Mutations in a minibinder against the Co2+/Mg2+ efflux protein ApaG

Target sequence of ApaG: MLVDTPYIATTKGIQVKVAPVYDEERSLPDQNLFIFMYAVEFINNSQLQVQLISRHWIIRNGRNEESIVTGAGVVGEQPILEPDMTYHYSSQCPLDTPSGSMRGHFEFQYQNGQKFKVEIPPFFLRLQDTLGNLSGLYNPIN

Starting sequence of the 65-residue binder: MTEAEEILEVLKEARKLVKKDPDGTVAFEENDGDTEAKVEFITPSGKKIPIKEFKSEGKKLPFLF

The predicted pose of the binder on its target:
Amino acid sequence: MLVDTPYIATTKGIQVKVAPVYDEERSLPDQNLFIFMYAVEFINNSQLQVQLISRHWIIRNGRNEESIVTGAGVVGEQPILEPDMTYHYSSQCPLDTPSGSMRGHFEFQYQNGQKFKVEIPPFFLRLQDTLGNLSGLYNPIN
Amino acid sequence: MTEAEEILEVLKEARKLVKKDPDGTVAFEENDGDTEAKVEFITPSGKKIPIKEFKSEGKKLPFLF
Repeated sequence: MLVDTPYIATTKGIQVKVAPVYDEERSLPDQNLFIFMYAVEFINNSQLQVQLISRHWIIRNGRNEESIVTGAGVVGEQPILEPDMTYHYSSQCPLDTPSGSMRGHFEFQYQNGQKFKVEIPPFFLRLQDTLGNLSGLYNPIN
Repeated sequence: MTEAEEILEVLKEARKLVKKDPDGTVAFEENDGDTEAKVEFITPSGKKIPIKEFKSEGKKLPFLF
């Protein structure tokens, strides 16, 4: 799904790719509302089944003010990833500045109940990241 | 109230609190199942000041991360 993003990290064989896109349609720049979509892809390159349990985001705006987001799963799901399985979702990040960044981690769990953190590659939220520049998120299937 | 108006309300209230206490942090927390969420400002001493609560019936709140 996400093939040509520079934002890639791997922890314990779990690869995370992120592709951010500025959402011109939903943003209200005159009211300091800048909406960024982001797509996330997980690839389980390990030999063990894992389950996504929770997410932890650290979001920084253009004034270097940080916000923290925590929650169970992603998009209401706690997917179980078998070896070689991929999973993807998208969500959004509202900012009151035209730029910022996101980083953090996901918490995954092995079948034996042991939990571990999977690093999110830090990525920028920028106005120049538009739908026309995204190679993986909008590759339609005819 | 539209989704954009709700987001703007949260951002405006958060901005006021950050200006008053620049070392504080805005925190978004979702419960299991993504049916409730809250936004709080956490002061450097750990005091939590509520900004907004969101509730929905059985579905992820559409403007949460």

All structures and effects on binding described here came from computer prediction, and none was measured in a laboratory.

1. F63L ranked worse than the starting design. In a binder loop, Phe63 had grazed the target's Gln92 and Pro94. Leu63 formed a backbone hydrogen bond to Gln92, but the binder's Glu3 lost its salt bridge with the target's Arg26. The aromatic ring may have helped position the loop. The starting design remained the current lead.

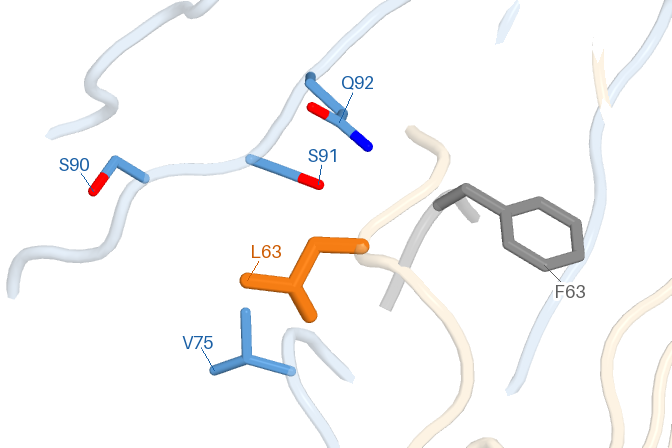
F63L near the target's Val75, Ser91 and Gln92, with the old side chain in gray, the new one in orange and target residues in blue. Here and below, any dashes link polar atoms that lie close in one sampled model; the text follows the consensus of the predictions, so the two can differ.

2. E30A ranked better and became the current lead. Glu30, in the binder's first strand, had made a salt bridge with the target's Arg55 and a backbone hydrogen bond with Thr70; Ala30 made no lasting contact. The binder's Asp34 also lost its bond to Gly76, while its Leu11 and Thr25 gained packing against the target's Leu95 and Ile68, respectively. That packing may have outweighed the polar losses.

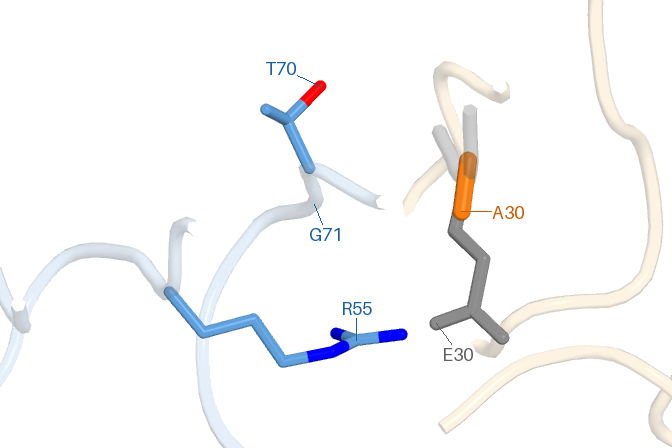
E30A with the target's Arg55, Thr70 and Gly71.

3. L11W left the ranking about unchanged and was not kept. On the binder's first helix, Leu11 had rested against the target's Leu95 and Asp96. The larger Trp11 lay against Ser67, Val69 and Pro94 and hydrogen-bonded to the Pro94 backbone, apparently trading one set of contacts for another of similar value.

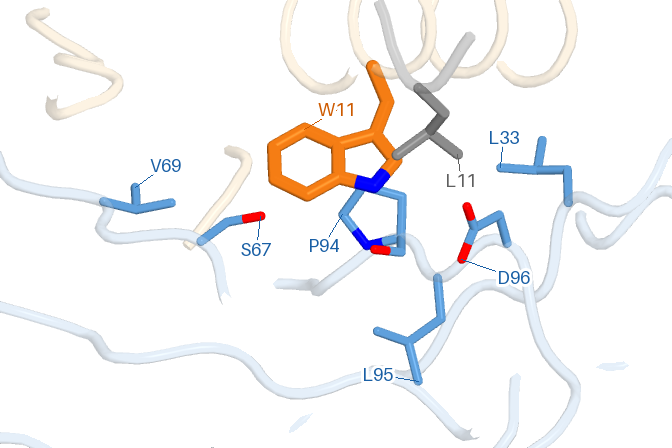
L11W among the target's Ser67, Val69, Pro94, Leu95 and Asp96.

4. L8W/G24L/V26N ranked far lower and was dropped. In the binder, helical Leu8 had packed against the target's Gln31 and Leu33, strand residue Val26 had paired through its backbone with Ile68, and loop residue Gly24 had made no stable contact. The variant could not be placed reliably on the target. Crowding by tryptophan, loss of a flexible glycine or asparagine's poor fit in a strand could each have contributed.

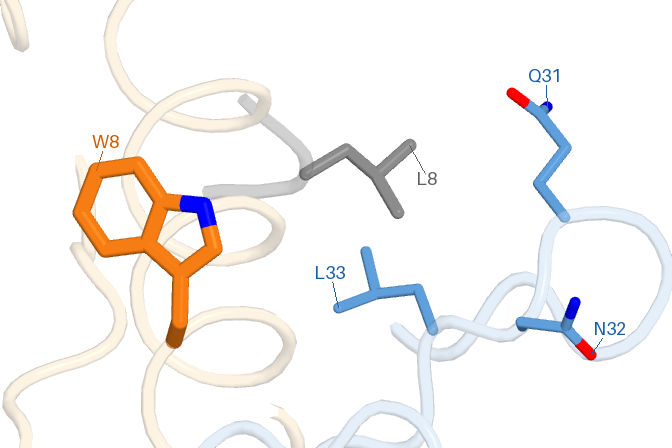
L8W, laid onto the earlier design's pose, near the target's Gln31, Asn32 and Leu33.

5. E5Q/F28V/T43K was expected to be a stronger binder and became the current lead. On the helix, Gln5 hydrogen-bonded to the target's Gln31 and packed against Leu33, where Glu5 had held no contact. Strand residue Val28 kept Phe28's backbone bond to the target's Thr70 and added backbone pairing with Ile68 and packing against Val69, in keeping with valine's preference for strands. Position 43, in the second strand, stayed out of contact. The binder shifted, bringing its Ala4 onto the target's Pro94 and moving its Leu8 from Gln31 and Leu33 to Pro94 and Leu95. No one mutation could be credited.

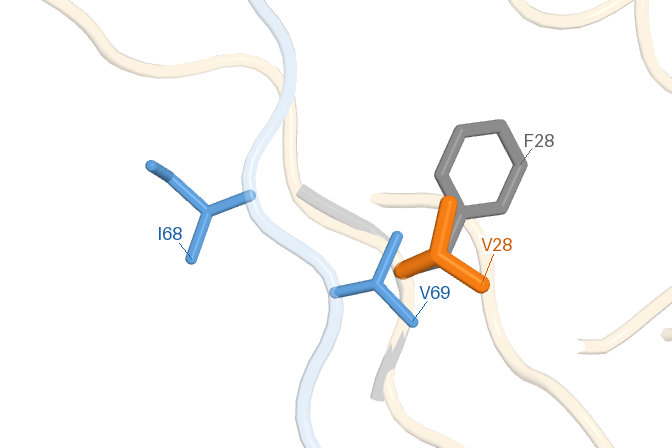
F28V beside the target's Ile68 and Val69.

6. For P62Q the predicted effect was neutral, and the current lead stayed. Both residues at this binder loop position hydrogen-bonded to the target's Gln92 through the backbone, which suggested that the side chain mattered little. The helix exchanged contacts made by Ala4 and Gln5 for packing by Ile7 and Leu8, with no evident net cost.

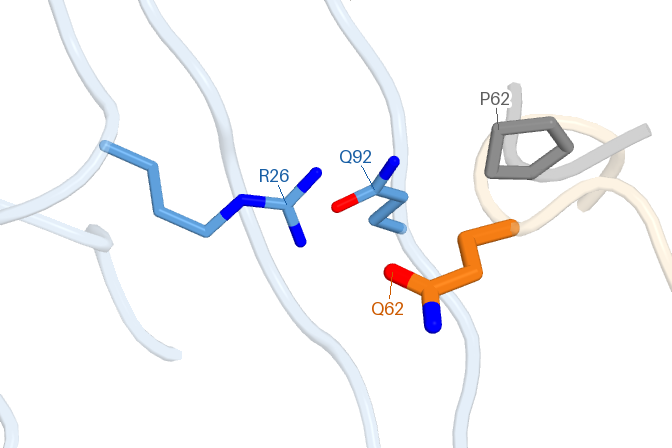
P62Q near the target's Arg26 and Gln92.

7. I7S/R15K/F63L ranked lower and was discarded. The binder changed pose, and helical Ser7 skimmed the target's Leu33 and Ile35, where Ile7 had skimmed Pro94. Further along the helix, Arg15 had formed a salt bridge with the target's Glu65; Lys15 paired with Asp96 instead and sat near the like-charged Arg63. Loop residue Leu63 reached the target's Val75 and Ser91. Charge repulsion may have hurt, as may the departure of the binder's Ala4 and Leu8 from Pro94.

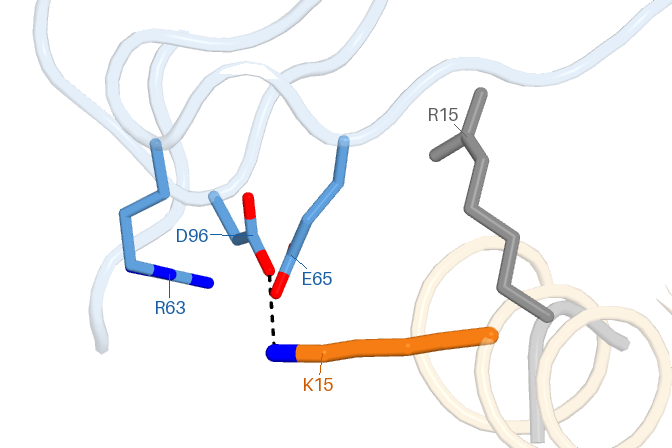
R15K, with the old binder laid onto the new pose, near the target's Arg63, Glu65 and Asp96.

8. L64Y was expected to be a weaker binder and was not adopted. Loop residue Leu64 had only brushed the target's Arg55 and Ser91, and Tyr64 did the same while also brushing Gln92. The larger ring found no firm packing, but the contacts did not explain the decline.

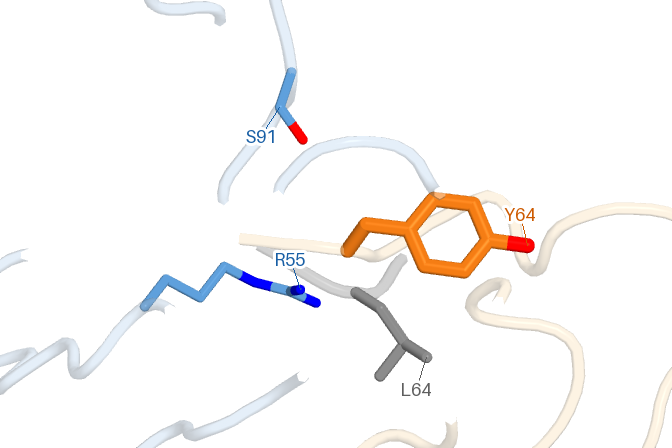
L64Y beside the target's Arg55 and Ser91.

9. A30E ranked level with the current lead, so alanine stayed. Glutamate restored the salt bridge with the target's Arg55 but gave up the backbone bond to Thr70 that Ala30 had by then acquired. The pose shifted, and the binder's Ile7 replaced Ala4 and Leu8 against the target's Pro94. Together with trial 2, this suggested that the salt bridge was dispensable and that alanine's advantage depended on the surrounding sequence.

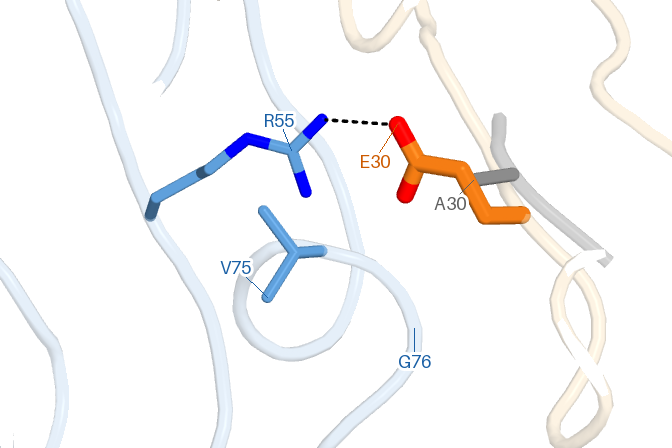
A30E, with the old binder laid onto the new pose, near the target's Arg55, Val75 and Gly76.

10. The predicted effect of Q5N/F63M/L64I was strongly negative, and the variant was set aside. On the helix, the shorter Asn5 lost Gln5's hydrogen bond to the target's Gln31 and its packing against Leu33. In the loop, Met63 packed more closely against the target's Gln92 and Pro94 than Phe63 had, while Ile64 remained marginal. Shortened reach at position 5 was a plausible cause, though it was not tested alone.

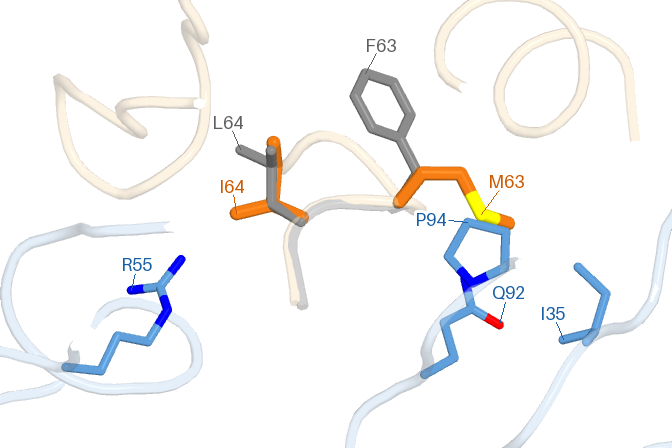
F63M/L64I with the target's Ile35, Arg55, Gln92 and Pro94.

11. Q5Y/L8F/A30V ranked far worse and was not kept. Helical Tyr5 preserved the contacts with the target's Gln31 and Leu33, Phe8 added Leu33 to leucine's partners, and strand residue Val30 kept the backbone bond to Thr70. The binder's Arg15 switched its salt bridge from Glu65 to Asp96, and its Asp34 gained contacts with the target's Val75 and Gly76. These contacts offered no clear reason for so large a fall.

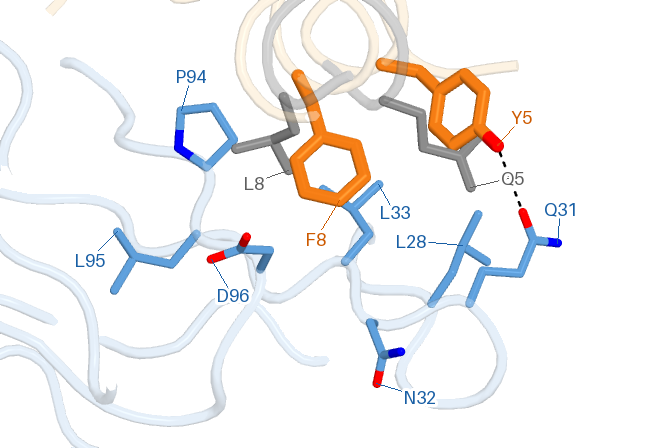
Q5Y/L8F near the target's Gln31, Leu33, Pro94, Leu95 and Asp96.

12. R15Q ranked higher and became the current lead. Like Arg15, helical Gln15 packed against the target's Glu65, but it replaced the salt bridge with a hydrogen bond to the backbone of Glu66. This part of the target mixes acidic residues with Arg63, so a neutral polar side chain may have suited it better than arginine or lysine.

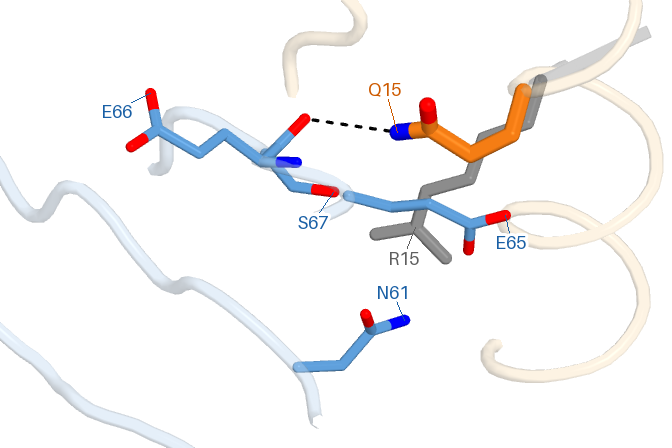
R15Q beside the target's Glu65, Glu66 and Ser67.

13. A27V made no appreciable difference to the ranking and was not carried forward. In the binder's first strand, Val27 packed against the target's Ile68, which Ala27 had only grazed. The binder's Phe65 gained packing against Trp57, Gln92 and Met102 but lost its backbone bond to Tyr38. Extra hydrophobic contact here seemed to bring no net benefit.

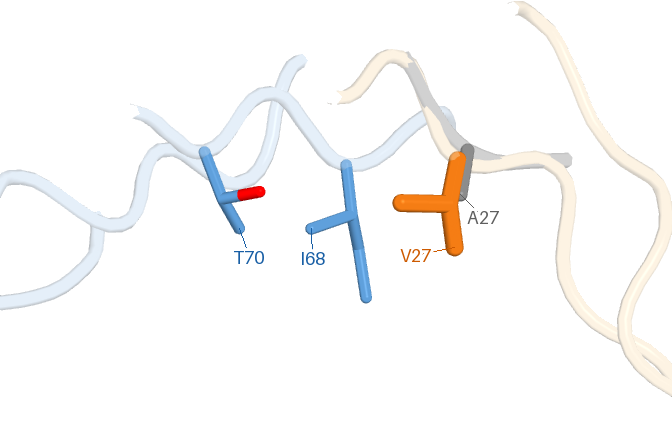
A27V next to the target's Ile68 and Thr70.

14. L8F/L11F/L64I was expected to be a much weaker binder and was dropped. Leu8 had lain against the target's Pro94, Leu95 and Asp96, whereas Phe8 packed only against Leu33. Phe11, like Leu11, just reached the target's Ser67, and Ile64 moved the loop's backbone bond from Arg55 to Ser91. The binder's Ala4, Gln5 and Gln15 all lost packing, suggesting that the added bulk unseated the helix.

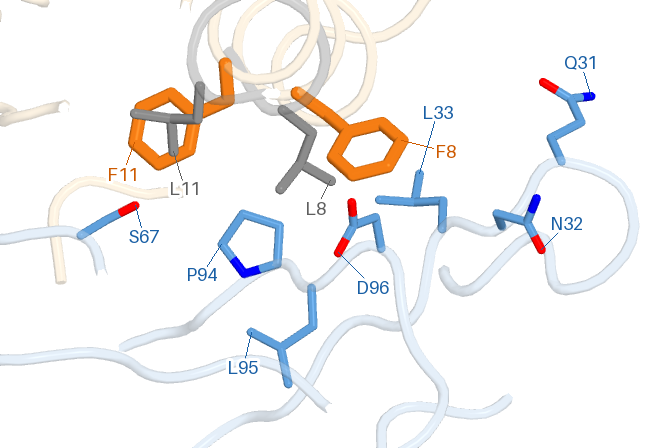
L8F/L11F with the target's Leu33, Ser67, Pro94, Leu95 and Asp96.

15. For K12N the predicted effect was negative, and lysine was retained. Helical Lys12 had lightly touched the target's Arg63 and Asp96, while Asn12 held no contact. The binder's Ala4 and Gln5 ceded contacts to Ile7 and Leu8, but the same exchange had been harmless in trial 6. Lysine's reach, its attraction to Asp96 or its greater helix propensity may have mattered.

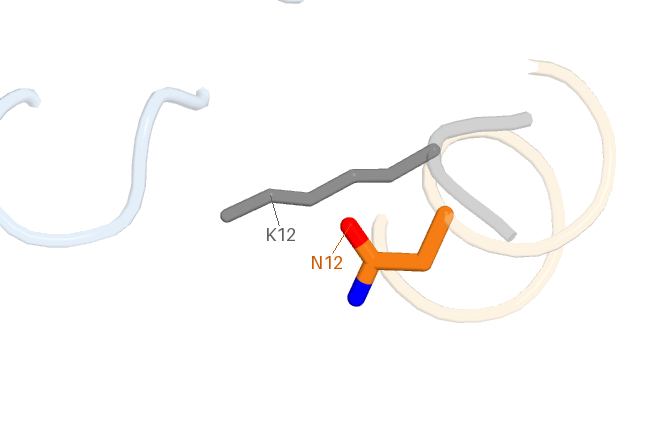
K12N, with the old binder laid onto the new pose and no target residue close enough to be drawn.

16. D34S ranked worse, leaving the current lead in place. Loop residue Asp34 had formed a salt bridge with the target's Arg55, which neutral Ser34 could not replace. The binder's Lys60, Pro62 and Leu64 also lost contacts with Val75, Gln92 and Arg55, respectively, although its Phe65 gained a backbone bond to Gln92. The charge pair may have helped hold both loops against the target.

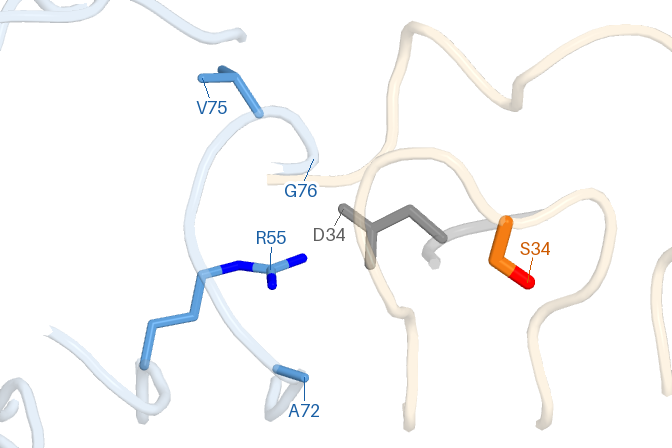
D34S near the target's Arg55, Ala72, Val75 and Gly76.

17. K12Y/Q15V/T25S ranked far lower and was discarded. The mutations removed helical Lys12, the Gln15 side chain that bonded to the target's Glu66, and the methyl group of strand residue Thr25, which had packed against the target's Ile68. No reliable binding pose emerged. Valine cannot make a side-chain hydrogen bond and is a poor helix former, but its share of the loss could not be separated.

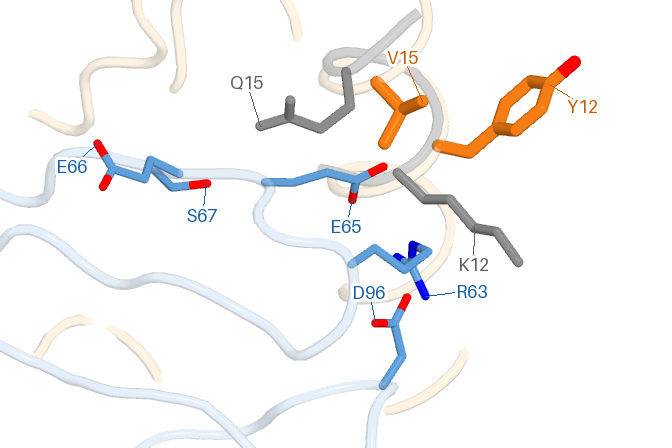
K12Y/Q15V, laid onto the earlier design's pose, near the target's Arg63, Glu65, Glu66 and Asp96.

18. L64I ranked about the same and was not adopted. Ile64 only skimmed the target's Arg55, Ser91 and Gln92, losing Leu64's backbone bond to Arg55, and the binder's Phe65 lost its bond to Tyr38. The loop apparently tolerated a similarly sized aliphatic residue, which pointed to the accompanying mutations as the likelier causes of the falls in trials 10 and 14.

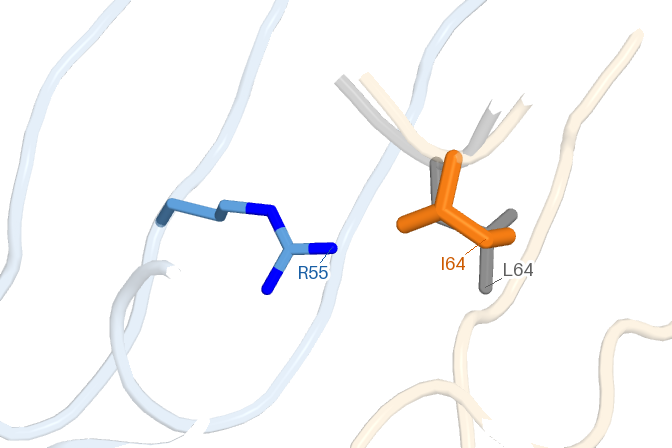
L64I beside the target's Arg55.

The best design overall was the lead from trial 12, carrying E5Q/R15Q/F28V/E30A/T43K. It ranked far higher than the starting design, and its interface was predicted with confidence.

Final binder sequence: MTEAQEILEVLKEAQKLVKKDPDGTVAVEANDGDTEAKVEFIKPSGKKIPIKEFKSEGKKLPFLF

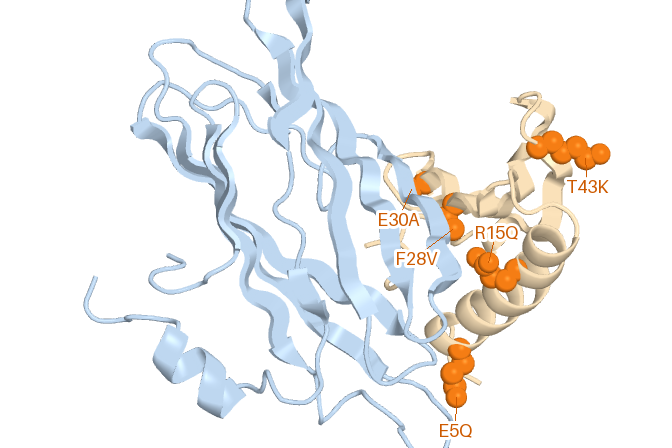
The whole final complex, with the target in pale blue, the binder in pale orange and side chains that differ from the start as orange spheres.

The predictions favored a binder strand whose Val26, Val28 and Ala30 paired through the backbone with the target's Ile68 and Thr70, with compact side chains at 25 and 28 packing against Ile68 and Val69. On the helix they favored small Ala4 and aliphatic Leu8 against the target's Pro94 region, lysine at 12, and neutral glutamines at 5 and 15 reaching the target's Gln31 and Glu66. In the binder's loops, they favored acidic Asp34 opposite the target's Arg55, phenylalanine at 63 and leucine or isoleucine at 64. The binder's Phe65, never mutated, lay against the target's Ile59, Val69, Cys93 and Pro94.

The predictions disfavored asparagine at binder position 12, serine at 34, leucine at 63, tyrosine at 64 and, compared with glutamine, arginine at 15. Every variant with an aromatic residue at 8 ranked far worse, though each carried other mutations. Added bulk at 11 or 27 and a salt bridge from position 30 brought no predicted gain.